A leucine on one of the target's helices lay at the centre of this site, surrounded by side chains from a nanobody's CDRs and framework. The target was a putative modification methylase from Nitrosomonadales, or possibly one domain of it. Every structure and binding verdict here came from computation, not experiment.

Target sequence: MRHTQGPWHNVANTEIRARFASQNGDHIATVWANGESESAANARLIAAAPDLLEALIMAELFILGFEDDETQKGISNKLLQIRAAISKATKGGRNANP

Starting nanobody: EVQLVESGGGLVQAGGSLRLSCAASGFTIDDARMTWYRQAPGKEREWVAAIMRGFPPQYADSVKGRFTISRDNSKNTVYLQMNSLKPEDTAVYYCNVLRRLSDGTDKSYWGQGTQVTVSS

Predicted structure:
């Protein structure tokens, strides 16, 4: 089961909605924090999540082209780091203690 | 044993079309990410098109509108339909799979490639 397709929209720094940035958009999340500045920052990051995930997948595809290229250092570590982040966003079903 | 076997390459004139196939064995392609790469002589290996469940197919800017990636899960095969071919599309085309292993890690595998040559 995949996440709700983007783009997601930051609405008044308190709501994240899909499809439309209005009450007609599908509700994704409600955002609050201990202050307006932190709430706004969190809302911006959450609303960008689908775009960030897509960009990271594109970056991984580019870096993977260098796999087994002896002239490039650190490719395996870069791929490992990127794949861990993508996996955190796309792989549900971890049986964390409830 | 995971294997990827590309086929369908050849010589074609500019403006022509080819369809590449990547037959997979040793795993099912259902939830794997399947990607076509290409490498021209003296150049870096670059991604061309990718398909994975839950996302729209992705294309490099240089091939958008001309190439189409698809898969047939019943044949365990991925295709690359290449239309309006240009001399700069000349390369060895590789199939790559990224799959989740049972221990939770991800691993990628490469095919041996198929040559595509586009003459002007």
């Amino acid at each position: 089961m995949r996440h709700t397709q983007g783009p997601w929209h930051n609405v008044a720094n308190t709501e994240i909605r899909a499809r439309f940035a209005s009450q007609n958009g599908d509700h994704i999340a409600t955002v609050w924090a201990n202050g307006e500045s932190e709430s706004a920052a969190n809302a911006r990051l959450i609303a960008a999540a689908p775009d960030l995930l897509e960009a990271l997948i594109m970056a991984e595809l580019f870096i993977l082209g260098f796999e087994d290229d002896e002239t490039q250092k650190g490719i395996s570590n870069k791929l490992l780091q990127i794949r861990a982040a993508i996996s955190k966003a796309t792989k549900g079903g971890r049986n964390a203690n409830p | 044993e995971v294997q990827l076997v590309e086929s369908g390459g050849g010589l074609v004139q500019a403006g022509g079309s080819l369809r590449l196939s990547c037959a997979a064995s040793g795993f099912t392609i259902d939830d794997a990410r399947m990607t076509w790469y290409r490498q021209a002589p003296g150049k870096e290996r670059e991604w061309v098109a990718a398909i994975m469940r839950g996302f729209p197919p992705q294309y490099a800017d240089s091939v958008k509108g001309r190439f189409t990636i698809s898969r047939d899960n019943s044949k365990n095969t991925v295709y690359l339909q290449m239309n309006s071919l240009k001399p700069e599309d000349t390369a060895v085309y590789y199939c790559n799979v990224l799959r989740r292993l049972s221990d939770g890690t991800d691993k990628s595998y490469w095919g041996q490639g198929t040559q595509v040559t586009v003459s002007s």

Numbering runs sequentially along each chain, without an antibody scheme. That leucine, target L61, touched binder R33, T35, W47 and A50, while binder Y37 hydrogen-bonded to its backbone. Each round altered the incumbent, the best design so far, and its substitutions were carried forward only if they improved on it.

## Round 1: Positions 33, 55, 106

Following R33L+F55R+D106K, the binder was predicted to bind far less tightly than the starting design. In CDR1, R33 had formed a salt bridge with target E60, which leucine cannot do. In CDR2, F55 had covered target H3, L53 and I57, a largely nonpolar patch probably unsuited to arginine. No reliable pose emerged to separate these effects.

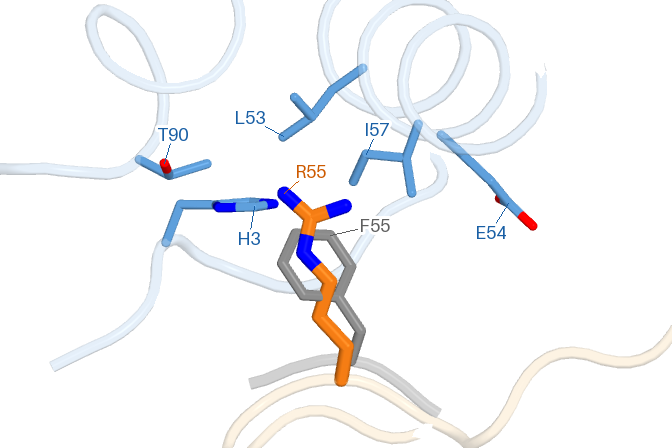
F55R overlaid on the earlier pose, with the old side chain gray, the new one orange, and target residues including H3, L53 and I57 blue. Each close-up shows one of several predicted models, with close polar atoms joined by dashes; a bond that most other predictions lack is treated as absent in the text.

## Round 2: Positions 56, 100, 108

The set P56R+R100K+S108N underperformed the incumbent in predicted binding. Binder R56 gained a salt bridge with target E54, but N108 lacked serine's hydrogen bond to target E67. Framework R45 also lost its hydrogen bonds to the backbone of target G65 and E67. These losses may have outweighed the new charge pair.

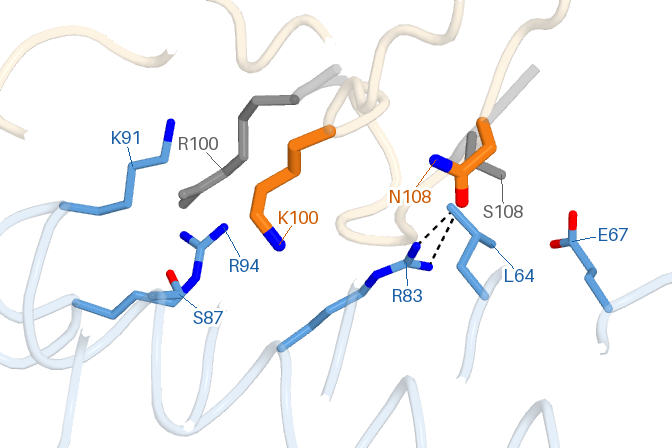
S108N and R100K with target L64, E67, S87 and K91.

## Round 3: Positions 33, 98, 108

The bottom line on R33T+L98I+S108G was much poorer predicted binding. The variant could not be placed with confidence. Threonine could not keep the salt bridge to target E60, glycine had no hydroxyl for target E67, and branched isoleucine may have fitted target R83 less well than leucine had.

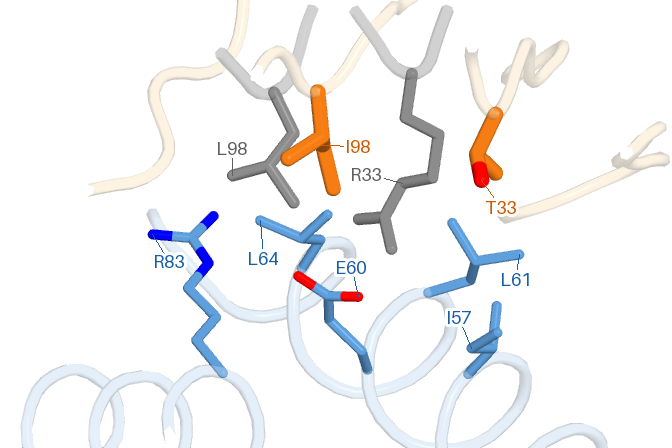
R33T and L98I with target E60, L61 and R83.

## Round 4: Positions 33, 100, 106

After R33Y+R100D+D106S, binding was expected to be far weaker. Aspartate might have relieved the repulsion between binder R100 and target K91, but tyrosine removed the charge that paired with target E60. Without a dependable pose, that trade remained conjecture.

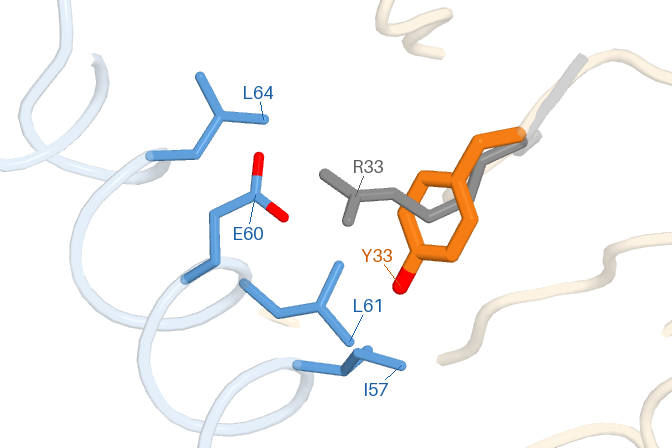
R33Y overlaid on the earlier pose, near target I57, E60 and L61.

## Round 5: Positions 55, 96, 98

Against the incumbent, F55R+N96V+L98E fell far short in the predictions. No convincing pose was found, even with binder R33 intact. Charges replaced the nonpolar side chains that had rested on the target's I57 patch and on its R83, and partly burying those charges was plausibly costly.

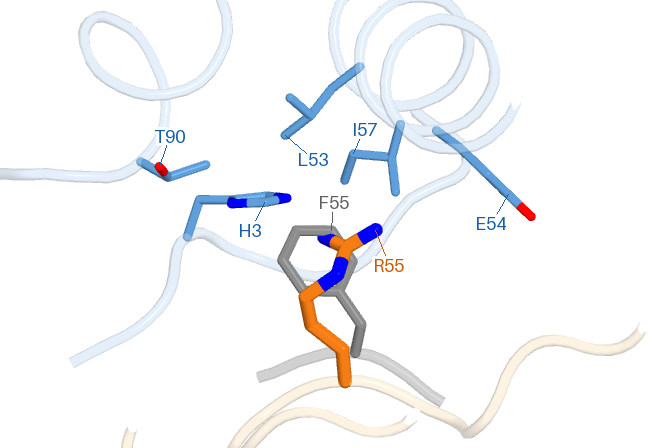
F55R superimposed on the earlier pose, beside target H3, L53 and I57.

## Round 6: Positions 35, 55, 58

For T35N+F55L+Q58I, the verdict was poorer predicted binding. Binder T35 had packed against target L61, which the more polar asparagine only grazed. Binder L55 made lighter contact than phenylalanine had, and I58 found no firm hold. Binder R33 also slipped off target L61, suggesting a looser centre.

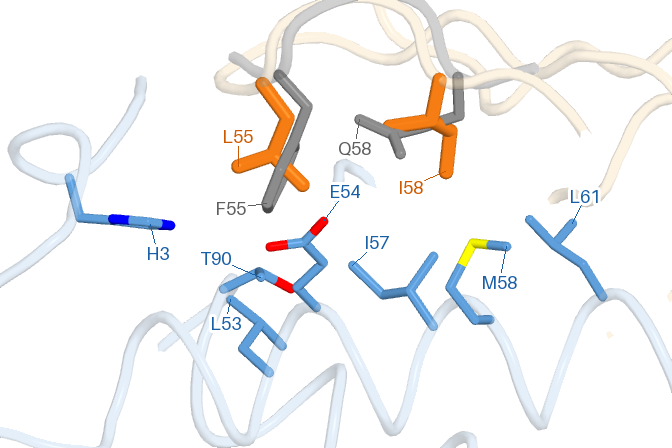
F55L and Q58I with target H3, I57, M58 and L61.

## Round 7: Positions 33, 54, 98

With R33N+G54E+L98E, the binder was modelled as binding far less tightly. Its placement was uncertain. It had lost the partner of target E60 and traded leucine's packing on target R83 for a carboxylate. The added negative charge may have suited this acid-rich site poorly.

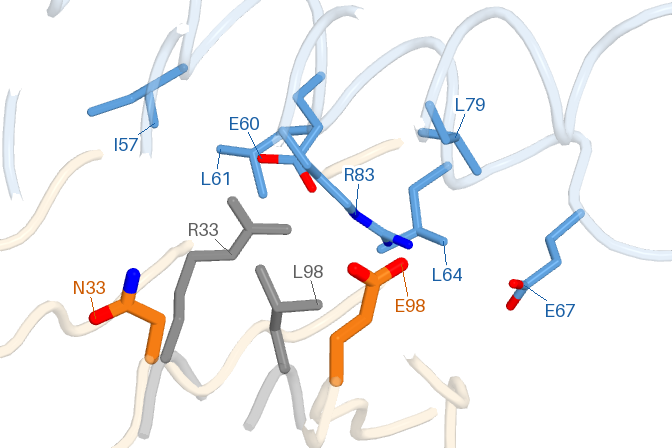
R33N and L98E overlaid on the earlier pose, near target E60, L64 and R83.

## Round 8: Positions 33, 96, 108

The set R33H+N96D+S108P was computed to underperform the incumbent by a wide margin. No trustworthy pose resulted. Histidine, shorter and mostly neutral, was probably a poor stand-in for arginine opposite target E60. Aspartate brought charge to a position near target L64, and proline could not donate a hydrogen bond to target E67.

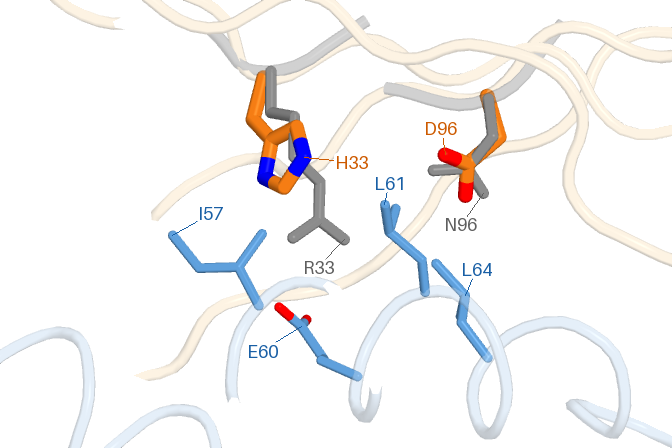
R33H and N96D laid onto the earlier pose, beside target E60, L61 and L64.

## Round 9: Positions 54, 100, 106

The bottom line on G54V+R100K+D106E was improved predicted binding, and this variant became the incumbent. Binder G54 had merely brushed target R2, whereas valine packed against target T90. Next door, binder F55 added contact with target E54. Binder K100 only skimmed target K91, perhaps easing the repulsion arginine had met, while E106 stayed marginal. The extra CDR2 packing was a plausible contributor, but no substitution was tested alone.

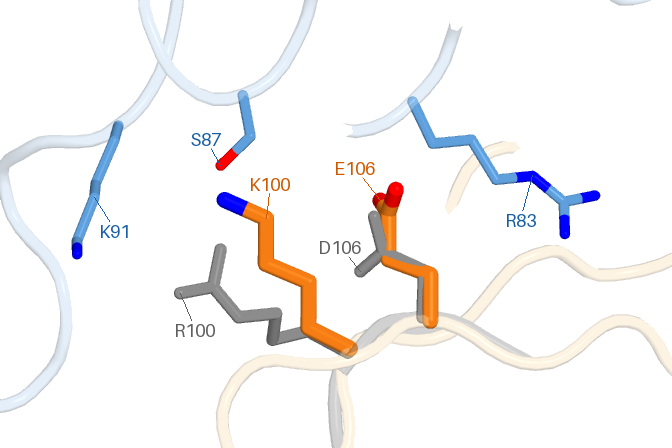
R100K and D106E with target R83, S87 and K91.

## Round 10: Positions 33, 55, 108

Following R33F+F55P+S108N, the binder was predicted to hold the target far less tightly than the new incumbent did. It had no well-defined pose. Likely causes included losing the charge facing target E60 and the broad ring that had spanned target H3, L53, E54 and I57.

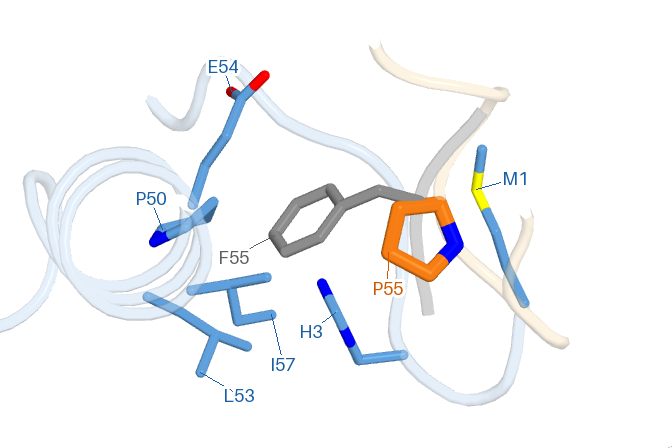
F55P overlaid on the earlier pose, near target H3, L53, E54 and I57.

## Round 11: Positions 55, 98, 101

In predicted standing, F55L+L98T+L101Y trailed the incumbent badly. Binder L55 kept its packing with target E54 and I57 but not H3 or L53. The shorter T98 scarcely reached target R83, and binder Y101 made no lasting contact. Binder R33 lost its packing on target L61, and gains elsewhere, including a salt bridge from binder E106 to target R83, apparently did not compensate.

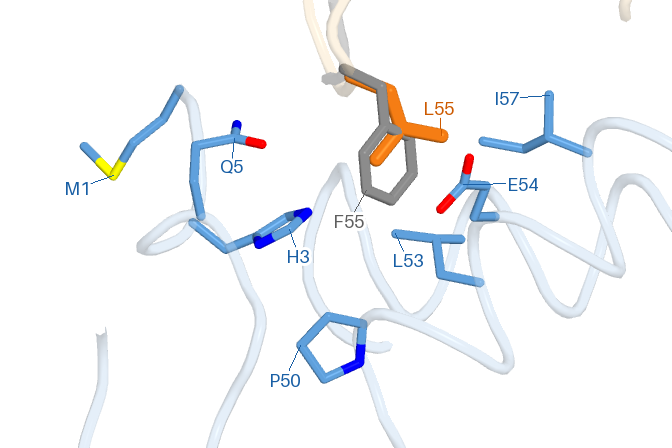
F55L with target H3, L53, E54 and I57.

## Round 12: Positions 55, 58, 102

For F55L+Q58M+S102R, the verdict was better predicted binding, and all three were carried forward. Binder Q58 had hydrogen-bonded to target E54; methionine instead lay against target I57 and M58, a nonpolar surface that probably suited its flexible chain. Binder L55 still packed with target E54 and I57, and binder E106 gained a salt bridge to target K91. Binder R102 made no steady contact. Since F55L had also appeared in two losing sets, it seemed tolerated, but not necessarily helpful.

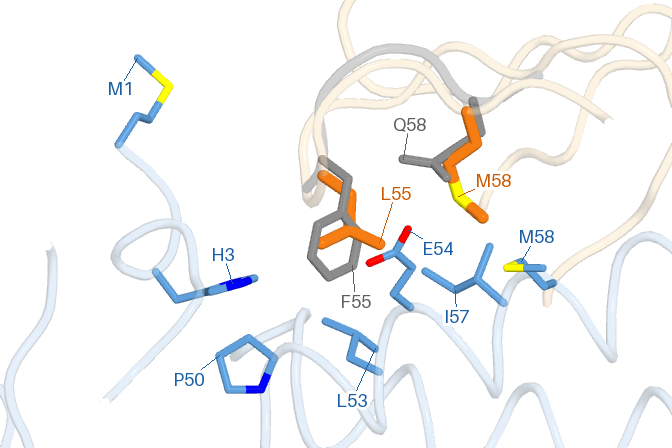
F55L and Q58M with target E54, I57 and M58.

## Round 13: Positions 35, 53, 108

After T35Y+R53L+S108D, the binder was expected to bind much more weakly. No pose was credible, leaving only inference. Tyrosine may have been too bulky for threonine's place against target L61, and aspartate replaced the hydrogen-bond donor to target E67 with a like charge.

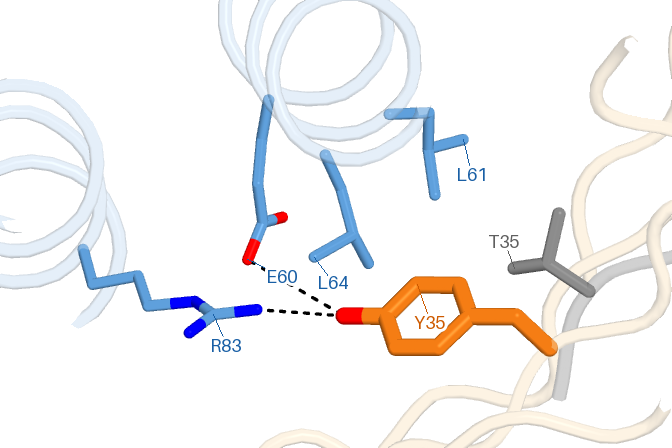
T35Y with target E60, L61, L64 and R83.

## Round 14: Positions 53, 55, 98

The set R53I+L55V+L98G greatly underperformed the incumbent in modelled binding. Binder V55 packed only with target I57, and G98 gave up leucine's contact with target R83. Binder E106 switched its salt bridge from target K91 to R83, while framework W110 lost its packing on target L64. The smaller side chains probably left the interface underfilled.

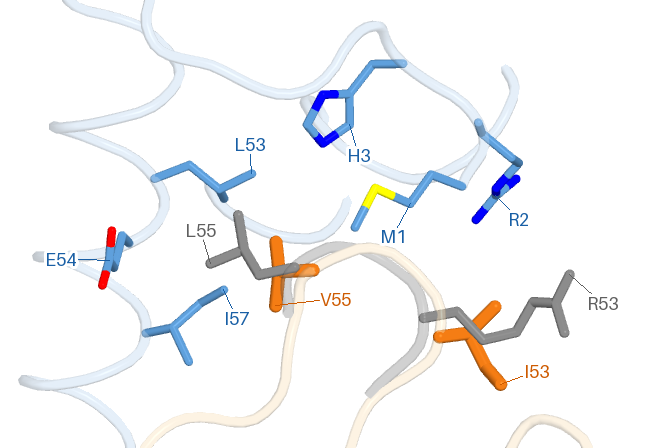
L55V and R53I with target M1, R2, E54 and I57.

## Round 15: Positions 33, 54, 55

The bottom line on R33L+V54G+L55F was far poorer predicted binding. The pose shifted. Binder L33 still packed against target L61 but had no bridge to E60. Glycine surrendered valine's contact with target T90, although the restored phenylalanine reached it. Binder G54 and F55 had both been present at the start, so suspicion fell mainly on R33L, without proof.

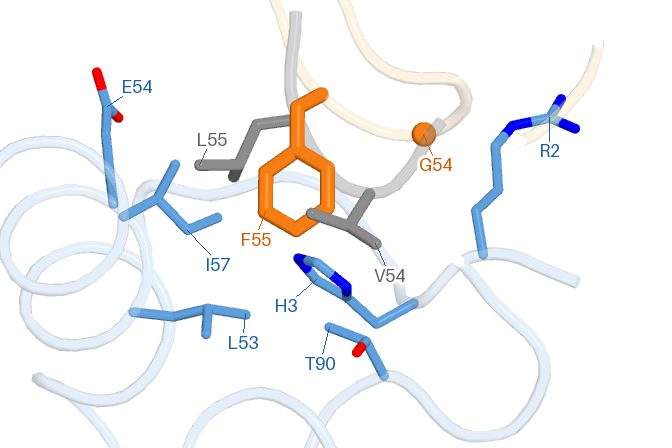
L55F and V54G with target H3, L53, I57 and T90.

## Round 16: Positions 56, 106, 108

Following P56K+E106Q+S108F, the binder was predicted to bind less tightly. Binder K56 packed against target Q5, and Q106 exchanged the salt bridge to target K91 for hydrogen bonds to target R83 and S87. Binder F108 met target L64 but could not hydrogen-bond to E67. Binder R45 lost its hydrogen bonds to the target backbone, as in round 2, hinting that changing position 56 or 108 disturbed that edge.

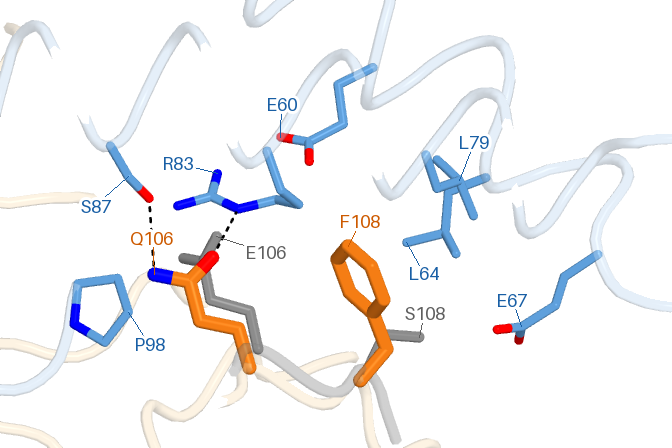
S108F and E106Q with target L64, E67, R83 and S87.

## What the predictions favored

The best design came from round 12. It carried G54V+F55L+Q58M+R100K+S102R+D106E and was predicted to bind far better than the start, with moderate confidence in its modelled interface.

Final nanobody: EVQLVESGGGLVQAGGSLRLSCAASGFTIDDARMTWYRQAPGKEREWVAAIMRVLPPMYADSVKGRFTISRDNSKNTVYLQMNSLKPEDTAVYYCNVLRKLRDGTEKSYWGQGTQVTVSS

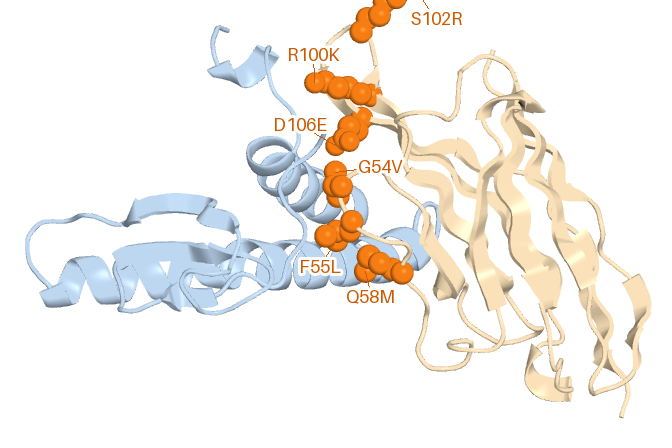
The final complex, with the target pale blue, the binder pale orange and side chains that differ from the start as orange spheres.

At the centre, the predictions favored arginine at binder position 33, paired with target E60, and compact T35 and A50 alongside W47 around target L61. Toward the target's G65 and E67, they favored hydrogen bonds from binder R45, S108 and W110, with Y37 packing nearby. In CDR2, they favored nonpolar side chains: valine at 54 against target T90, leucine or phenylalanine at 55 against target I57, and methionine at 58 against target I57 and M58. In CDR3, they favored L98 against target R83 and glutamate at 106 near target K91.

The changes to avoid were replacing binder R33, T35, L98 or S108, putting arginine or proline at 55, and putting a basic residue at 56. Every set containing one of these was predicted to bind worse, although none was tested alone.